Recognizing an arginine-rich surface on a ribosomal protein acetyltransferase

An arginine with a glutamate beside it projects from a helix of the [ribosomal protein S5]-alanine N-acetyltransferase of Betaproteobacteria. Further arginines, small alanines and a proline-bearing loop complete a site that is both charged and nonpolar. The partner here is a 76-residue minibinder. All structures and effects described are model predictions, and none has been checked by experiment.

Target sequence: MAHLRALSGLPELSTARLSLRLARPAMADAMARFLADNWTGHLDRWSPPAGPGWFEPAFWRARLERSEFEWRSGTAARFVVQPLGPESGEVIGSINLTNVVRGPFQACHLGYQIARSHEGQGLMHEALDALVAFAFREMRLHRIMANYVPTNARSAKLLDRLGFVREGLAKDYLFIDGAWRDHVLTAKTFAAFEQDWLDVPGR

Starting binder: MINLEGLNFEEFYEKVKKLYTTEKEKRRFERIVDRYGEDLLFIAQYIIEKLGNLTEKDFKLALVGYLAYNLYEFDF

Computed backbone of the complex, before any changes:
Amino acid sequence: MAHLRALSGLPELSTARLSLRLARPAMADAMARFLADNWTGHLDRWSPPAGPGWFEPAFWRARLERSEFEWRSGTAARFVVQPLGPESGEVIGSINLTNVVRGPFQACHLGYQIARSHEGQGLMHEALDALVAFAFREMRLHRIMANYVPTNARSAKLLDRLGFVREGLAKDYLFIDGAWRDHVLTAKTFAAFEQDWLDVPGR
Amino acid sequence: MINLEGLNFEEFYEKVKKLYTTEKEKRRFERIVDRYGEDLLFIAQYIIEKLGNLTEKDFKLALVGYLAYNLYEFDF
Repeated sequence: MAHLRALSGLPELSTARLSLRLARPAMADAMARFLADNWTGHLDRWSPPAGPGWFEPAFWRARLERSEFEWRSGTAARFVVQPLGPESGEVIGSINLTNVVRGPFQACHLGYQIARSHEGQGLMHEALDALVAFAFREMRLHRIMANYVPTNARSAKLLDRLGFVREGLAKDYLFIDGAWRDHVLTAKTFAAFEQDWLDVPGR
Repeated sequence: MINLEGLNFEEFYEKVKKLYTTEKEKRRFERIVDRYGEDLLFIAQYIIEKLGNLTEKDFKLALVGYLAYNLYEFDF
């Protein structure tokens, strides 16, 4: 599977059907549209409540500027999922590697979303297979944590297929869909993590 | 278009607080001020530098978007 780094220094990967690009301000309109088209009755079932401006391009112009800063400072890597094609194309999903902490931890959290129209086609598995490998081999992380509301059968199956292992249950973990929701806690670790990678700078 | 050039924090605070007219908006802005203190001025100036000229409406949206404010920013 080929990995392609963008000439701008922001990471970009290709899969058989997808371009996975680090989010950047030029994608603000497409991001706002993705969320507006998919929120009610789909993403809102599994996400905390939308805040003010969640569907507005001006919100996303600034948010994506911050997202680029997070990448450069080493604290997060937030990707958009697009069909193969130009950067200006449709956003059909997102994959976020967040809370990156170095030192003896070398770990992050994983969150992801996909458009309703693109469910059931193996696209998120294809995307996460590439981005989990990127997180382990390029970001040199040892551990990725992914958590899901117990009734989210799609995420349960997806994470299991990707080799994530259940570690526990967090009670009343996040406010989602009108209530405090438990989350199943899962993680995947990288057996080939090299000990000299502990010197990777944080931030 | 909003202009924050040359302001000290007190001038910034008084100017920007006027953009928030409902009680919910005012409380949100005061929580942002409480969290970021005087750094909020530099953050707001940076946003305008990066995004260019902003209407008052778009500035309010950009501020909450850049700050990834609070409970509305979870990625899980």

At the outset, the binder's fourth helix lies against the target helix running from Ala58 to Glu70. Binder Lys50 and Asp58 form salt bridges with target Glu65 and Arg61, respectively, and Asp75 in the binder's tail pairs with target Arg78. Each step mutates the binder and is compared with the parent sequence, the best design up to that point.

The first step, I2M + F74Y, leaves predicted affinity essentially unchanged. Binder position 2 stays clear of the target. In the tail, tyrosine rests against target Pro48 and Leu174 as phenylalanine does, so the added hydroxyl appears to bring little. The parent sequence stands.

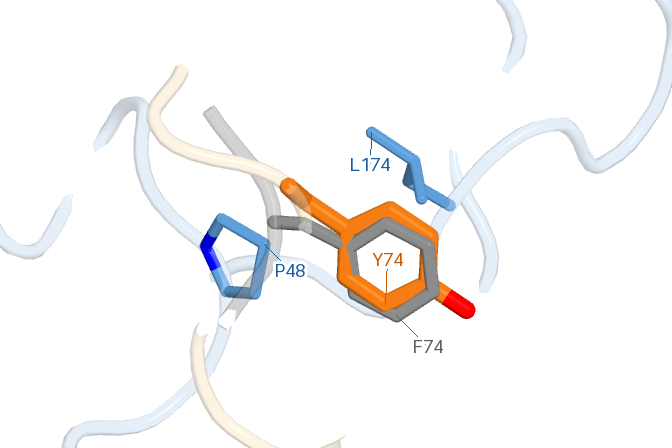
F74Y beside target Pro48 and Leu174, with the old side chain gray, the new one orange and target residues blue. Dashes in these pictures mark polar contacts in a single prediction; a bond that most other predictions lack is treated as absent in the text.

With D58M + Y72L, predicted affinity falls sharply. Methionine cannot reproduce the salt bridge from binder Asp58 to target Arg61, while binder Tyr72 has no lasting contact to lose. The charge is a plausible cause, but the variant cannot be placed reliably on the target.

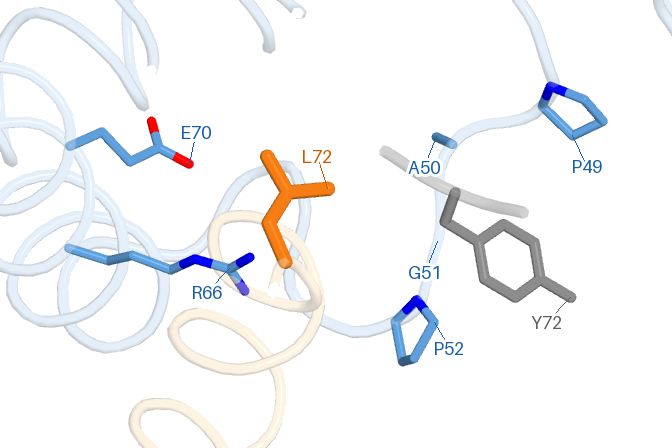
Y72L, overlaid on the parent pose, near target Pro49, Pro52 and Arg66.

Y72Q + F76Y ranks level with the parent sequence and is not kept. Binder Gln72 hydrogen-bonds to the backbone of target Pro48 and Pro49 and touches Trp54. The binder's terminal ring leaves target His109 for Ser47, Pro48 and Leu174. Meanwhile binder Lys50 loses its salt bridge, so gains and losses may cancel.

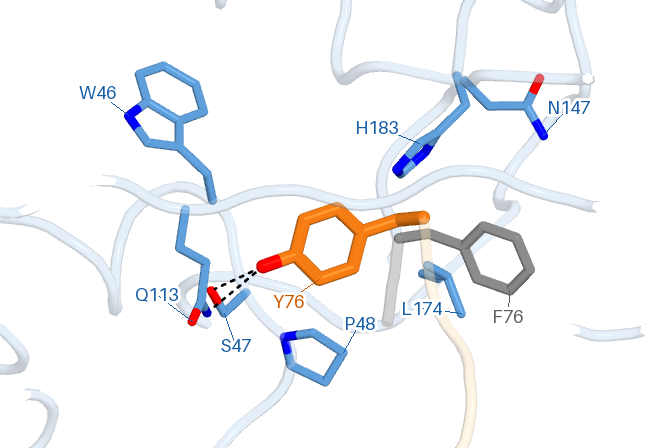
F76Y with target Ser47, Pro48 and Leu174.

D58T + V64H is predicted to diminish binding. In a shifted pose, binder Thr58 still meets target Ala58 but has no charge to offer Arg61. Binder His64 only grazes target Phe59, where valine sits snugly, probably because a polar ring suits this nonpolar spot less well.

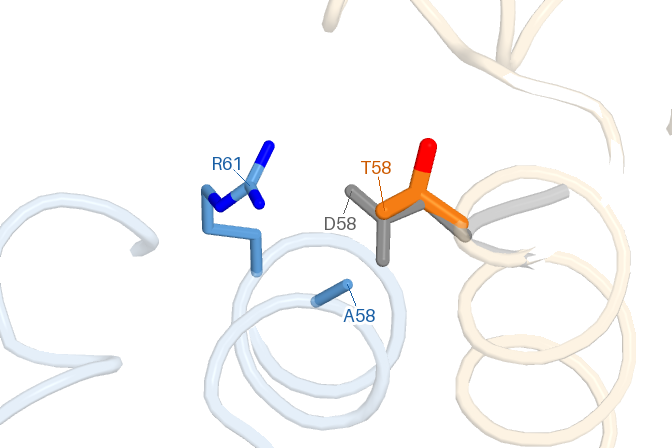
D58T next to target Ala58 and Arg61.

L51F + L67Q ranks much lower. On the binder's third helix, Phe51 retains leucine's contacts with target Arg61 and Ala62 and extends to Glu65. The binder moves, however, and loses both the Asp58 salt bridge and the hydrogen bond from position 67 to the backbone at target Arg66. The larger ring may be displacing the helices.

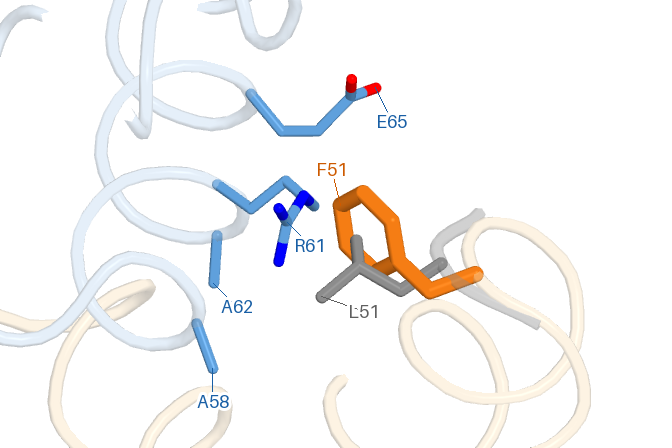
L51F among target Arg61, Ala62 and Glu65.

K50Y + G65I is expected to reduce affinity greatly, and no dependable complex emerges. Tyrosine removes the charge that pairs binder Lys50 with target Glu65. Binder Gly65 lightly touches target Phe59, Ala62 and Arg63, and a branched isoleucine may not fit where the helices pass so close.

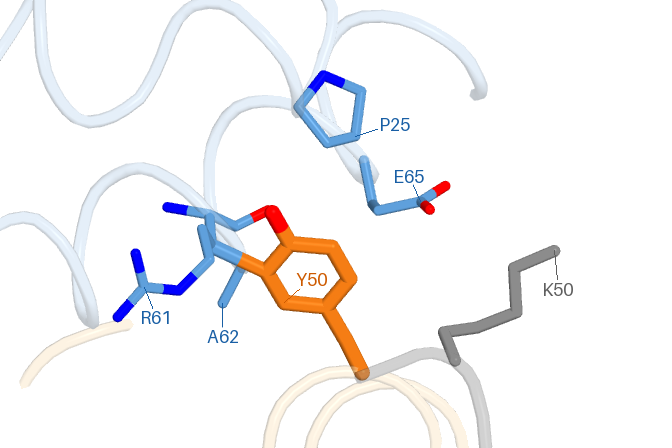
K50Y near target Arg61, Ala62 and Glu65.

Predicted affinity falls with R28L + A68L. Binder Arg28, on the second helix, lies against target Pro52, and binder Ala68 against target Arg63; both leucines merely brush these partners. New contacts from binder Tyr72 to target Trp54 and binder Phe76 to target Asn147 apparently do not compensate.

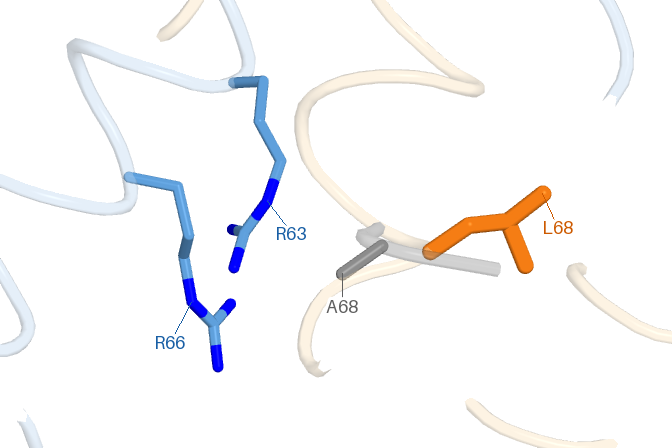
A68L facing target Arg63 and Arg66.

A62V + Y72H is predicted to diminish binding severely, leaving the docking uncertain. Binder Ala62 skims target Ala58 and Ala62, so valine may crowd a narrow gap. Binder Tyr72 has no stable partner, although an effect of the histidine cannot be excluded.

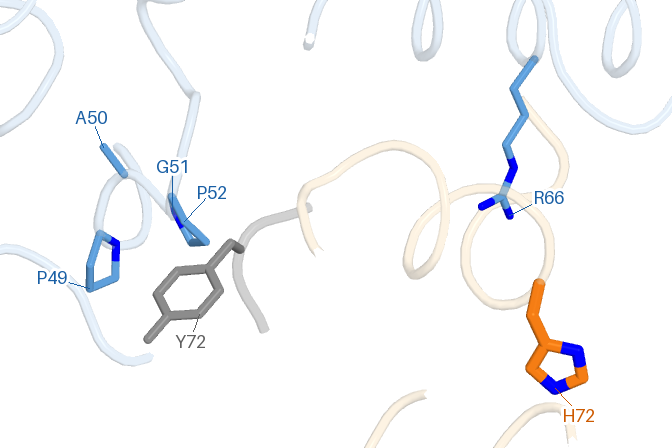
Y72H, overlaid on the parent pose, near target Pro49, Pro52 and Arg66.

Y66T + E73H also ranks far lower, with no trustworthy pose. Binder Tyr66 covers target Ala62 and Arg66 and makes a backbone hydrogen bond with the latter; threonine is probably too short to cover that surface. Replacing binder Glu73 removes a possible repulsion from target Glu70, but any benefit is hidden. The starting binder remains the parent sequence.

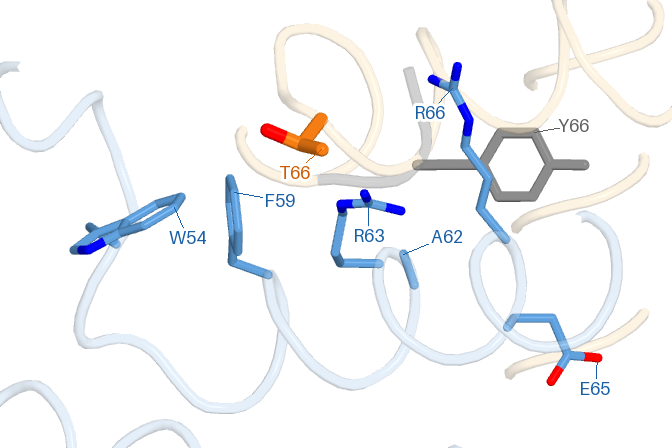
Y66T, overlaid on the parent pose, beside target Ala62, Glu65 and Arg66.

With Y69P + F74Y, predicted affinity rises. Binder Tyr69 has no consistent contact, whereas proline just reaches target Arg63. Binder Tyr74 keeps target Leu174 but leaves Pro48. These contacts hardly explain the gain. Since F74Y was neutral alongside I2M, the proline is the likelier contributor, perhaps by constraining the backbone ahead of the tail. This variant becomes the parent sequence.

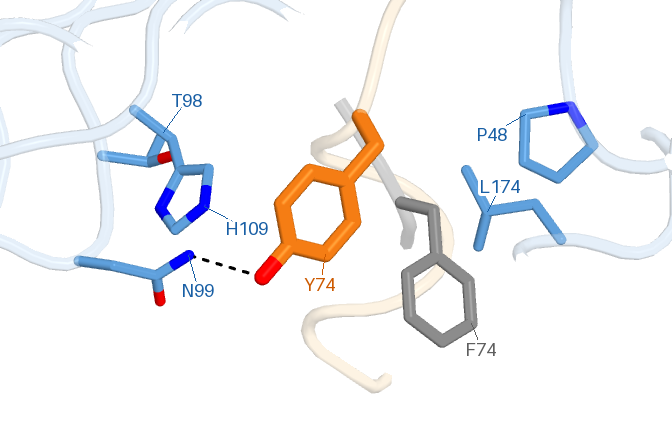
F74Y with target Pro48, His109 and Leu174.

N53E + N70D is predicted to boost binding strongly. Binder position 53, in a loop, has no steady contact before or after. At binder position 70, an asparagine that grazes target Arg66 gives way to an aspartate that forms a salt bridge with it, adding opposite charge at almost the same size. The pose adjusts, bringing binder Val64 against target Pro52 and binder Pro69 against target Arg63 and Arg66. The salt bridge is the most evident explanation, though not isolated, and both mutations join the parent sequence.

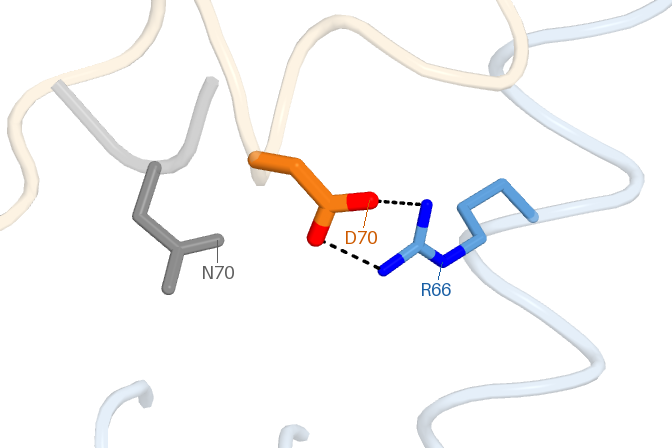
N70D at target Arg66, with the old binder overlaid on the new pose.

Predicted affinity falls steeply with L51F + D70N. Binder Asn70 hydrogen-bonds to target Arg63 instead of pairing with Arg66. Binder Phe51 again spreads to target Glu65, and its backbone hydrogen bond with Arg61 disappears as the pose shifts. Binder Lys50 regains its salt bridge, to no avail. The result supports aspartate at 70, but phenylalanine at 51 has accompanied a large loss before.

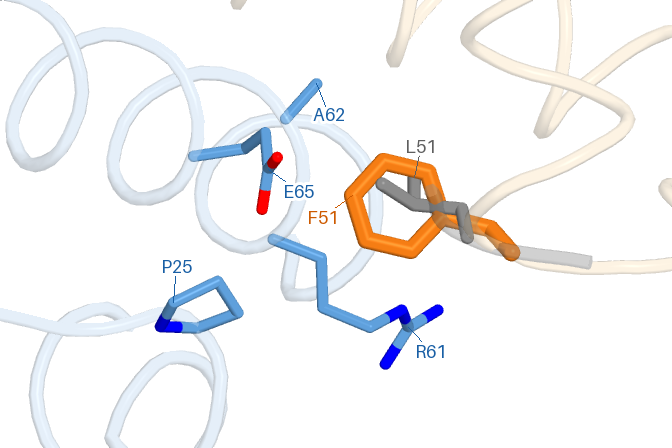
L51F against target Arg61, Ala62 and Glu65.

L54N + E73M is expected to reduce affinity substantially. In the parent sequence, binder Glu73 now lies against target Trp54 and forms salt bridges with target Arg63 and Arg78. Neutral methionine keeps none of this, which probably accounts for much of the loss. Binder Asn54 also gives up leucine's faint contact with target Arg61.

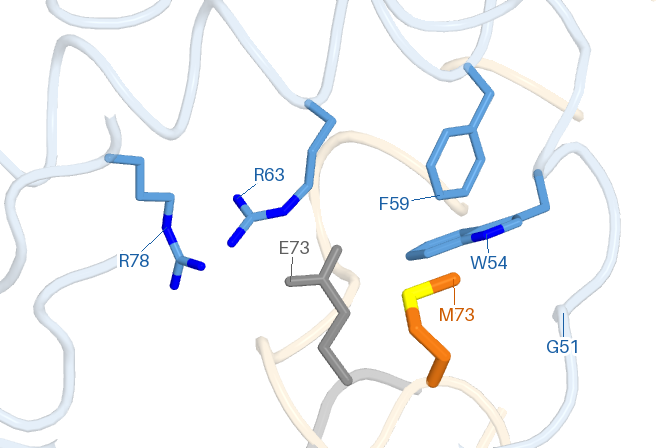
E73M near target Trp54, Arg63 and Arg78.

L51N + P69S ranks far below the parent sequence, and its placement is unreliable. Asparagine puts a polar amide where binder Leu51 nestles against target Arg61 and Ala62. Serine lacks the rigid ring that binder Pro69 lays against target Arg63 and Arg66. Either change could be responsible.

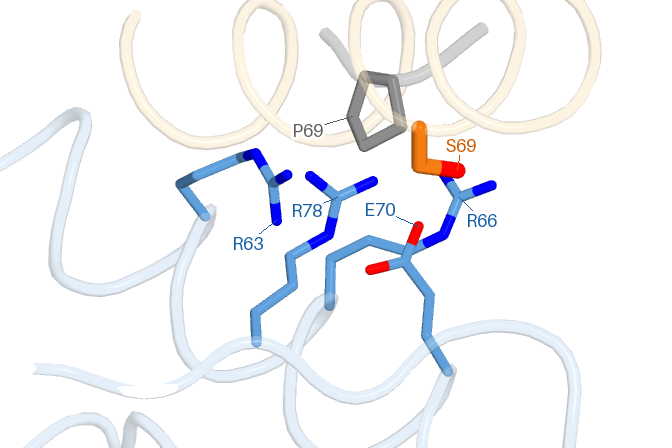
P69S, overlaid on the parent pose, beside target Arg63 and Arg66.

For D58I + G65W, predicted affinity falls heavily, and no credible complex forms. Binder Asp58 by now touches target Ala58 without its salt bridge, so a broken ion pair is an unlikely cause. Tryptophan at binder position 65 probably collides with the target around Phe59, Ala62 and Arg63, as suspected for isoleucine.

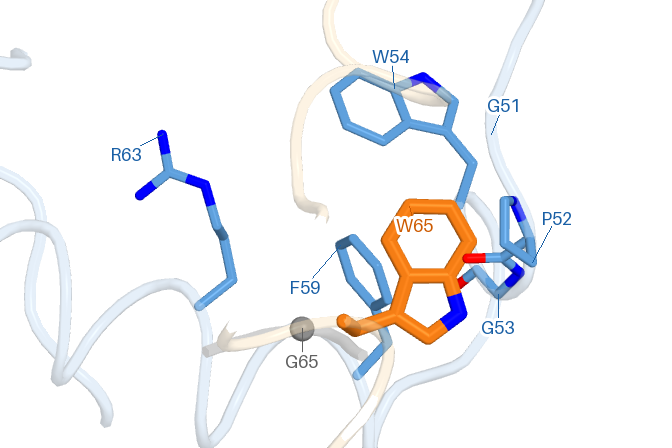
G65W, overlaid on the parent pose, near target Trp54, Phe59 and Arg63.

The best design carries N53E + Y69P + N70D + F74Y. It ranks far higher than the starting binder, and its interface is predicted with confidence.

Final binder: MINLEGLNFEEFYEKVKKLYTTEKEKRRFERIVDRYGEDLLFIAQYIIEKLGELTEKDFKLALVGYLAPDLYEYDF

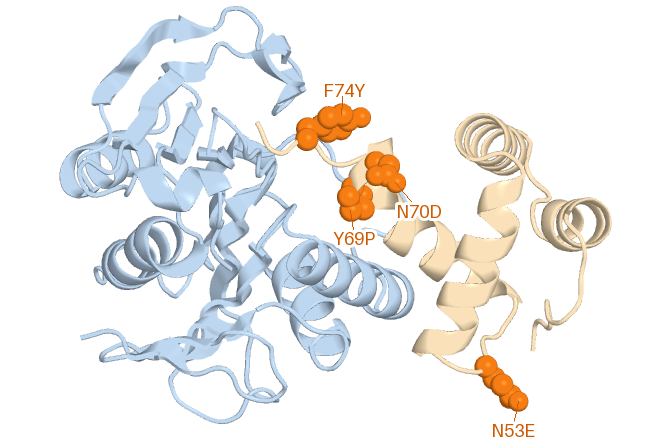
The final complex, with the target pale blue, the binder pale orange and the side chains that differ from the start as orange spheres.

The predictions favor a binder that meets this target's arginines with carboxylates: Asp70 for target Arg66, Glu73 for target Arg63 and Arg78, and Asp75 for target Arg78. Nonpolar contacts support these pairs. Binder Leu51 sits against target Arg61 and Ala62, binder Val64 against target Pro52 and Phe59, binder Tyr66 across target Ala62, Glu65 and Arg66, and binder Pro69 against target Arg63 and Arg66. Binder Lys50 and Asp58 are worth retaining, since every replacement came in a lower-ranked variant, although neither keeps its salt bridge in the final model.

Where the helices approach closely, the models prefer small residues: alanine at binder positions 62 and 68, and glycine at 65. Either phenylalanine or tyrosine appears acceptable at 74 and 76. Because mutations were made in pairs, these preferences are inferences, but they argue against adding bulk between the helices, exchanging binder Leu51 for an aromatic or polar residue, or neutralizing the acids at binder positions 70 and 73.